Recognition of a PilZ Domain Protein by a Helical Minibinder

A surface that mixes nonpolar and charged groups poses a double problem: a partner must cover the first while compensating the second for any water it displaces. The site studied here, on a PilZ domain protein from an unclassified Candidatus Hydrogenedentes, was of this kind, with proline, methionine and tyrosine lying among glutamate and arginine. All structures and binding outcomes were computed predictions, not measurements.

Target sequence: MSGYREKRGQIRSVVPMRVEVRLESGVLVEGRAANISMNGLFFLTEFSLPLGCGVRVYLTHEDRPNEHIVCSGKVSRLGDWGIAIAFDQINPAHMEILYRYIRYNGASASR

Starting binder, 64 residues: MSIEAILRELERIIKEIPAKSREYKRAGMMLLRHAQESKDDDEKRDIIRIIIRLLRQYRREQRQ

Here is the predicted structure of the unmutated complex.
Amino acid sequence: MSGYREKRGQIRSVVPMRVEVRLESGVLVEGRAANISMNGLFFLTEFSLPLGCGVRVYLTHEDRPNEHIVCSGKVSRLGDWGIAIAFDQINPAHMEILYRYIRYNGASASR
Amino acid sequence: MSIEAILRELERIIKEIPAKSREYKRAGMMLLRHAQESKDDDEKRDIIRIIIRLLRQYRREQRQ
């Protein structure tokens, strides 16, 4: 599935990303991204996290396992099959990389 | 304000980022180049929003 444009022109796309979410307590929650934008993501997981809790997010494209995208954020919504996270900060070195994954919907996987 | 006028203003702001803030300056310049090279106005607008987000994030870190 290719990305789609939200009401305000923000691209959301389905990108093959593994998601690791770490709390200050050291708790780790893993899942797969269902959709992602520059403002946040929704990821599929069996676990729950407290609404509003601060988190550090590590994203890894399946085709680039040694390249991580690091963000900070907060749990913004709890769903039946996953968790939405609103990003607060994206590592500046990773912003272009994340945008390229979202814009190309993983089409650049051969690189 | 036109897309091109906005990009010129953002270029000026990014070039003023001090060399010690290397990651922010480099990220801003890379995003700017991507927007300037794009032929898709929606993509240019997307990248402009990302640059603005980068600059807001930069300013917050300067206040800490």

The binder met the target with its second and third helices. Helix 2 lay across target P92, E96 and Y99, while helix 3 ran from target R103 past Y99, M38 and M95 to Q89 and I90. Each step altered the best design so far, called the incumbent, and was compared with it. All changes refer to binder residues.

Step 1. E9A removed a carboxylate from helix 1, where it had no lasting contact with the target. The predicted effect on target engagement was an improvement, and the variant became the incumbent. The alanine was equally remote, although binder E43 gained a hydrogen bond to target Y104. Alanine may have steadied the helix, but no direct contact explained the gain.

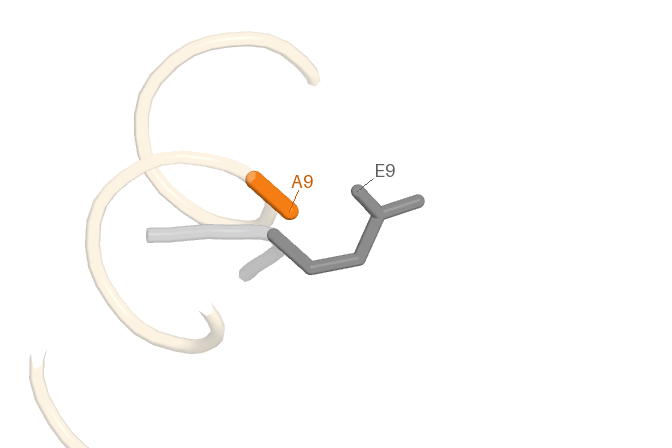
The E9A site, with no target residue near enough to draw; close-ups show old side chains in gray, new ones in orange and target residues in blue. These views use one predicted model apiece and draw its polar contacts as dashes; some don't hold up in repeat predictions, and the text doesn't count them.

Step 2. E43D shortened a helix 3 glutamate that lay against target Y99 and hydrogen-bonded to Y104. The change seemed to diminish predicted affinity and was discarded. The aspartate held no steady contact, binder H34 and I47 left target Y99, and the salt bridge to target R103 passed from binder D40 to D46. In this arrangement, the charge was probably not enough without the reach.

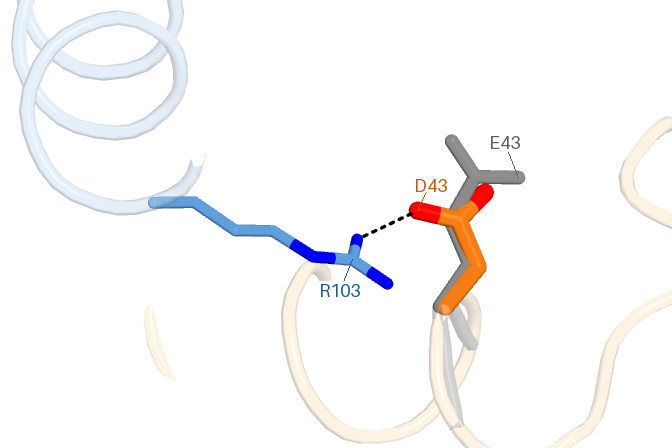
Overlay at E43D, with target R103.

Step 3. E23R/Y24T/H34F/E43K altered both contact helices. Binder E23 had grazed target N91 and P92, Y24 had rested on P92, H34 had hydrogen-bonded to E96 while touching Y99 and R100, and E43 had engaged Y99 and Y104. Judged against the incumbent, the set conferred greatly diminished predicted binding and was dropped. No reliable complex emerged. Lost hydrogen bonds and a lysine near target R103 were plausible liabilities, but their effects could not be separated.

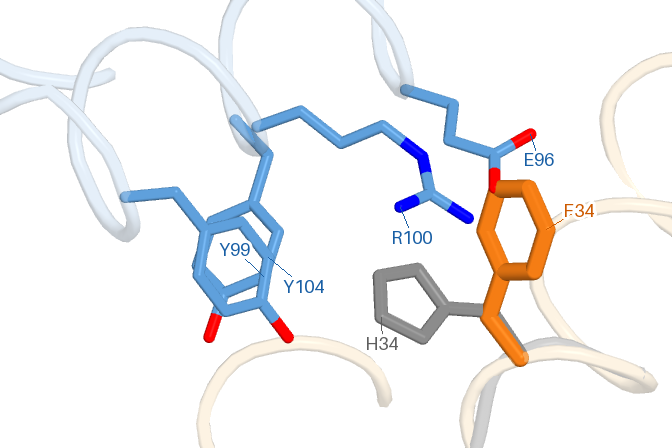
Overlay at H34F, with target E96, Y99, R100 and Y104.

Step 4. M30Q/L31S/I50D/Q57T replaced two helix 2 residues at target E96, with M30 only brushing it and L31 packed against it. In helix 3, I50 had covered target M38, M95 and Y99, and Q57 had touched Q89 and hydrogen-bonded to the I90 backbone. The computed verdict was sharply reduced binding, and the incumbent stayed. The variant could not be placed with confidence. A carboxylate among methionines would be costly to strip of water, though any of the changes could have contributed.

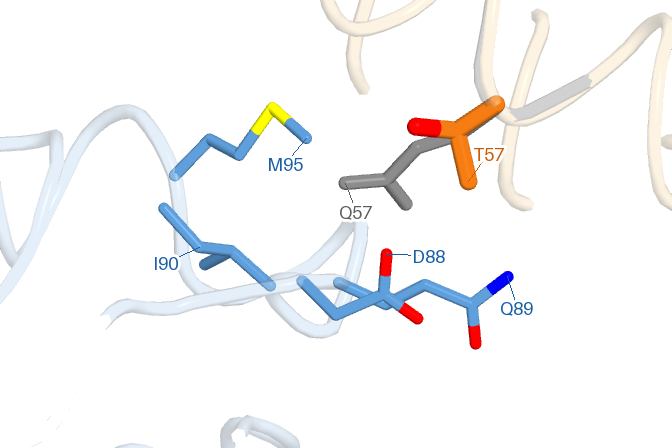
Overlay at Q57T, with target D88, Q89, I90 and M95.

Step 5. Y24H/E43N/I50F/Q57R exchanged the binder's tyrosine on target P92, its glutamate at Y99 and Y104, its isoleucine on M38, M95 and Y99, and its glutamine at Q89 and I90. By prediction, the set left the binder holding the target far less tightly, and it was rejected. The binding geometry was uncertain. Phenylalanine kept position 50 nonpolar and may have been too bulky, but it was never tested alone.

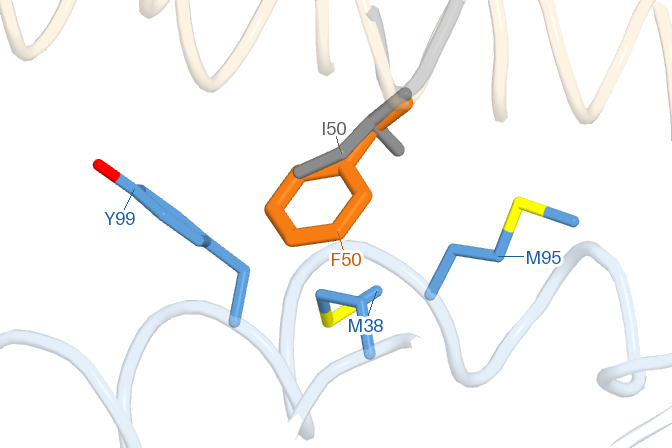
Overlay at I50F, with target M38, M95 and Y99.

Step 6. D46I placed a branched hydrocarbon in helix 3, where aspartate had touched and hydrogen-bonded to target Y99. Modelled engagement was reduced, so the change was not kept. The isoleucine only skimmed target R103 and Y104, binder D40 lost its salt bridge to R103, and binder E43 lost both tyrosines. This edge of the site apparently suited a hydrogen-bond acceptor better than added nonpolar surface.

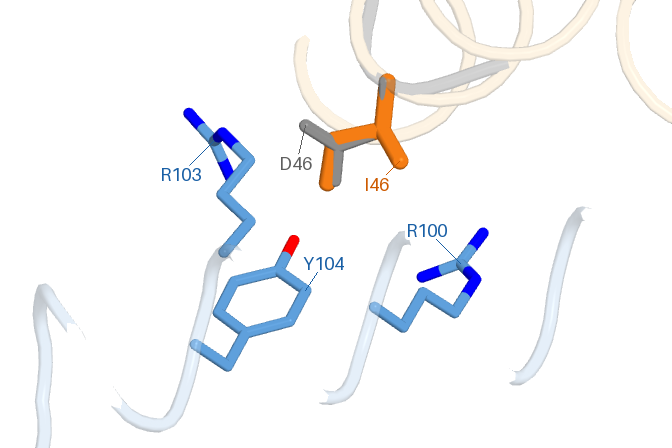
Overlay at D46I, with target R100, R103 and Y104.

Step 7. L31K introduced a positive charge in helix 2, where leucine had packed against target E96. The change seemed to diminish predicted affinity severely and was abandoned. Although lysine might have paired with the glutamate, no dependable pose was found. The leucine probably supplied nonpolar packing, against the target or within the binder, that a charged chain could not replace.

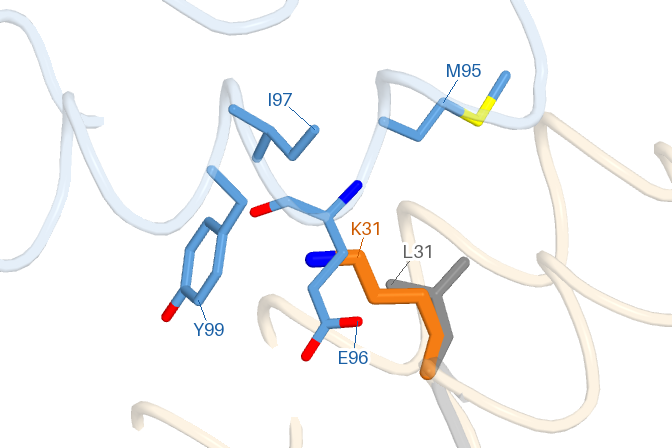
Overlay at L31K, with target M95, E96, I97 and Y99.

Step 8. R53K exchanged one cation for another in helix 3. The arginine had hydrogen-bonded to the backbone of target M38 and lain against I90. Relative to the incumbent, the change conferred improved predicted binding and was carried forward. The lysine hydrogen-bonded to target N39, while binder D46 reached target I11 and binder R60 bonded to the target D88 backbone. The smaller head group may have let the helix settle better against these loops.

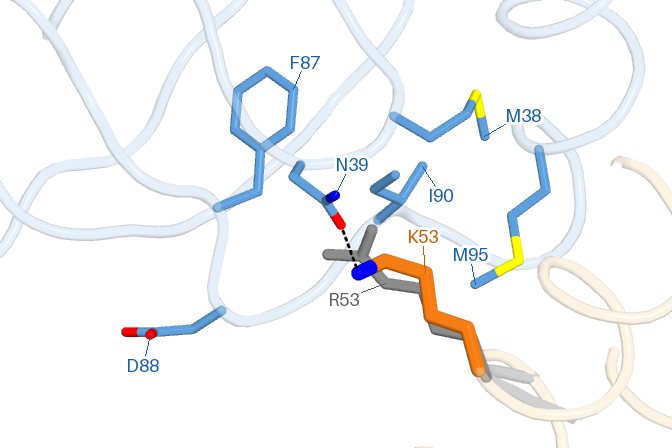
The R53K site, with target M38, N39, F87, D88, I90 and M95.

Step 9. E23D shortened a helix 2 side chain that made only glancing contact with target P92. The verdict was reduced predicted binding, and the glutamate was retained. The aspartate touched the proline just as lightly, and binder D46 lost target I11. Local contacts explained little, though aspartate's poorer helix propensity may have mattered.

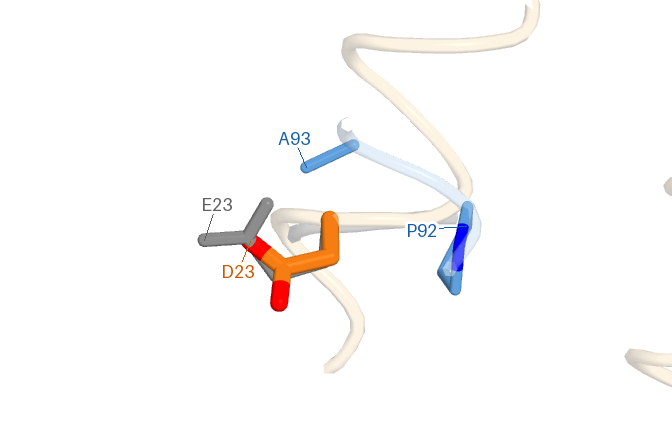
The E23D site, with target P92 and A93.

Step 10. H34D put an acid in helix 2, in place of the histidine that hydrogen-bonded to target E96 and lay against Y99 and R100. The variant was expected to bind less tightly and was set aside. The aspartate hydrogen-bonded to target Y99 and Y104, and binder R26 paired with target E96. However, binder L31, D40 and E43 lost their contacts with target E96, R103 and Y99, respectively. The new bonds apparently did not repay those losses in this background.

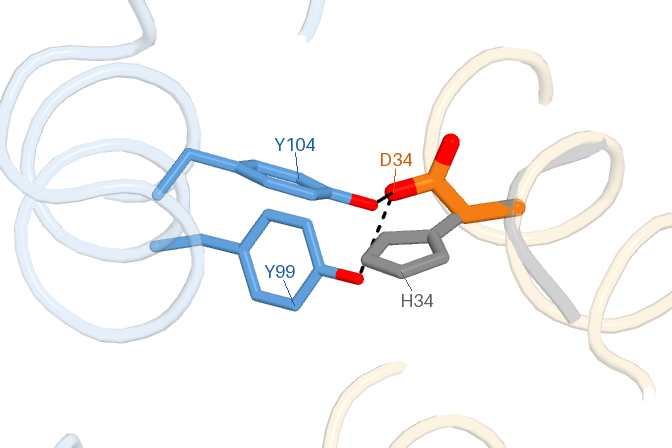
Overlay at H34D, with target Y99 and Y104.

Step 11. I6R replaced a helix 1 isoleucine that had no persistent contact with the target. Predicted engagement improved, and this design became the incumbent. The arginine also stayed clear of the target, so the interface offered no explanation.

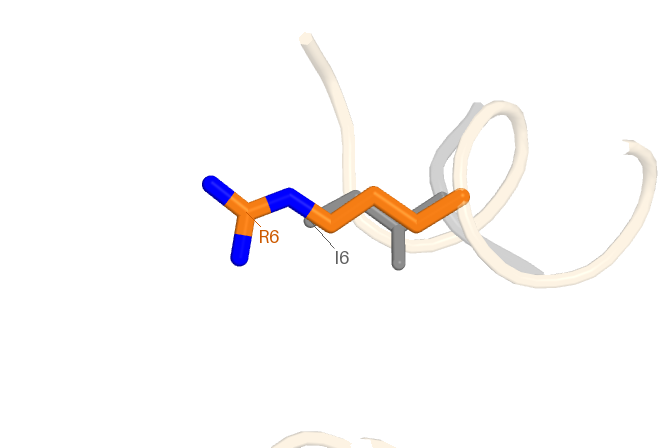
The I6R site, with no target residue near enough to draw.

Step 12. E43D was tried again, now with R53K and I6R present, while the glutamate still engaged target Y99 and Y104. It seemed to diminish predicted affinity greatly and was not adopted. The aspartate formed a salt bridge with target R103, but the binder shifted. Binder E23 and M30 gained packing, while A27 left target P92 and both L31 and H34 lost target E96. The ion pair probably came at the expense of the existing fit of helix 2.

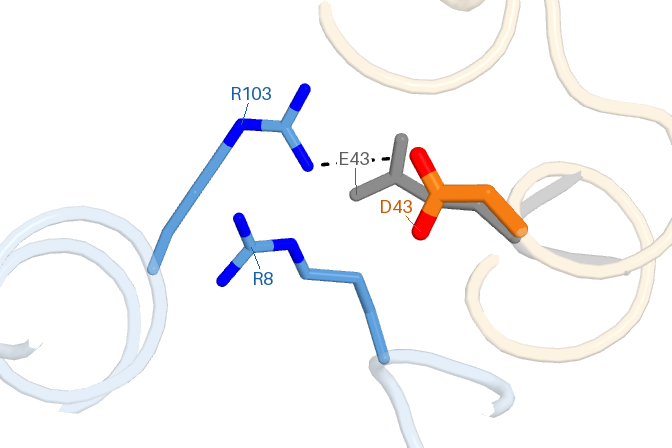
Overlay at E43D, with target R8 and R103.

Step 13. E43V/K53F/L54R/R60H was confined to helix 3. Binder E43 had engaged target Y99 and Y104, K53 had hydrogen-bonded to N39 and the M38 backbone, L54 had covered P92 and M95, and R60 had bonded to the D88 backbone. Against the incumbent, the set conferred much weaker predicted binding and was discarded. The model gave no trustworthy arrangement. Removing polar partners while charging a nonpolar contact plausibly mismatched the surface, though no single cause was isolated.

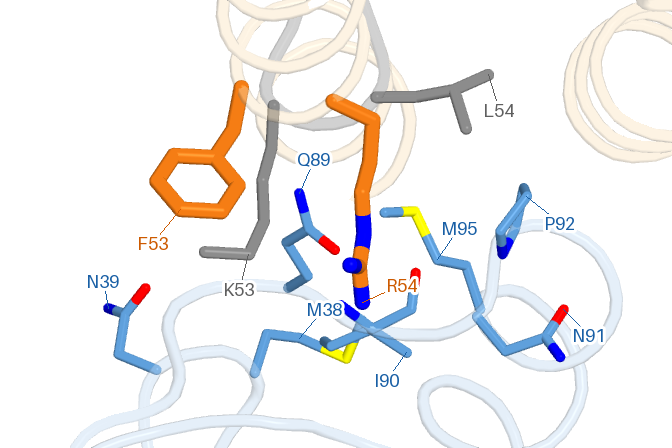
Overlay at L54R and K53F, with target M38, N39, Q89, I90, N91, P92 and M95.

Step 14. E23A/A27F/H34D/E43D combined new changes with two tried earlier. Binder E23 had grazed target N91 and P92, A27 had sat on P92, H34 had engaged E96, Y99 and R100, and E43 had met Y99 and Y104. The computed verdict was improved binding, and the whole set entered the incumbent. The binder shifted, bringing A23 onto target P92 and F27 across M95, E96 and Y99. Binder D34 hydrogen-bonded to target Y99 and Y104 and formed salt bridges with R103 and R111, while D43 also paired with R103. Binder R26 and M30 gained contacts as L31, D40 and D46 gave some up. Since each aspartate alone had lowered predicted binding, the changes probably cooperated, perhaps with the new packing supporting a pose that suited the short acids.

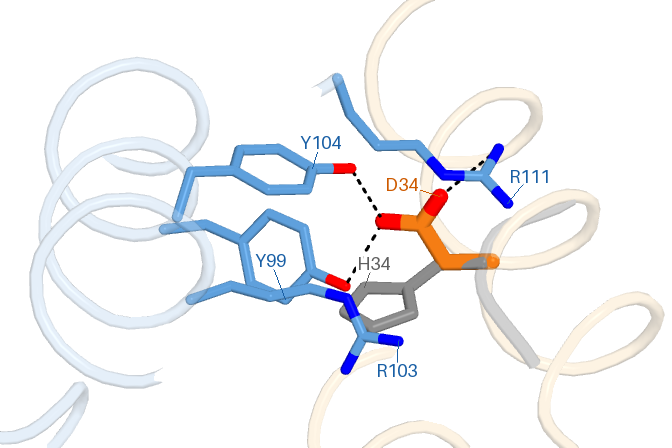
Overlay at H34D, with target Y99, R103, Y104 and R111.

Step 15. M29R altered a helix 2 methionine that had no sustained contact with the target. The variant was predicted to bind about as tightly, and the incumbent remained. The arginine found no partner either, consistent with a position outside the interface.

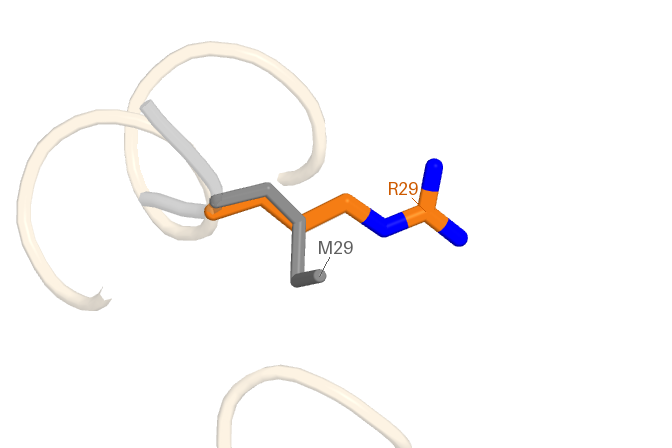
The M29R site, with no target residue near enough to draw.

Step 16. R22A removed a helix 2 charge that likewise lacked a steady target contact. Modelled engagement was comparable, and the change was not retained. The alanine made no contact, suggesting that the arginine had contributed little to recognition.

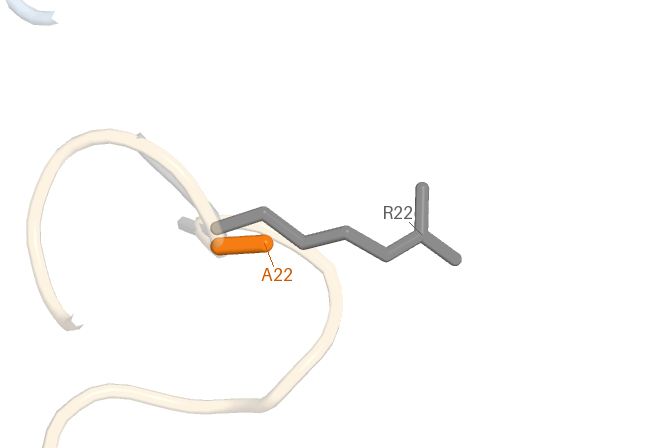
The R22A site, with no target residue near enough to draw.

The best design was that of step 14, carrying I6R/E9A/E23A/A27F/H34D/E43D/R53K. Its interface was modelled with confidence, and its predicted binding was far better than that of the starting binder.

Final sequence: MSIEARLRALERIIKEIPAKSRAYKRFGMMLLRDAQESKDDDDKRDIIRIIIKLLRQYRREQRQ

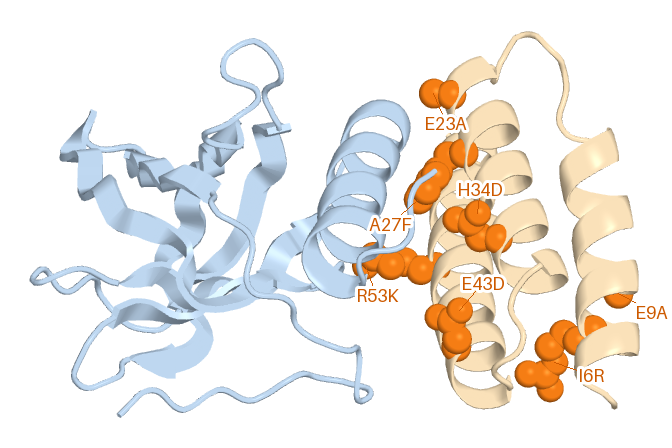
The final complex, with the target in pale blue, the binder in pale orange and side chains that differ from the start as orange spheres.

The predictions favored a nonpolar center bordered by matched polar groups. Binder A23 and Y24 covered target P92, while aromatic F27 and nonpolar M30, L31, I50 and L54 together enclosed target M38, M95 and Y99. At one border, the acids D34 and D43 met target R103, with D34 also reaching Y99, Y104 and R111, although binder R33 lay close to the like charge of R111. Binder R26 complemented target E96. At the other border, lysine was preferred to arginine at binder position 53, beside target N39, and binder Q57 hydrogen-bonded to the target I90 backbone.

The predictions disfavored lysine at binder position 31, isoleucine at 46, aspartate at 23 and, less certainly because other changes accompanied them, charges at 50 and 54. Aspartates at 34 and 43 were favored only together with A23 and F27, so the modelled site rewarded them as part of a matched set of packing and charge.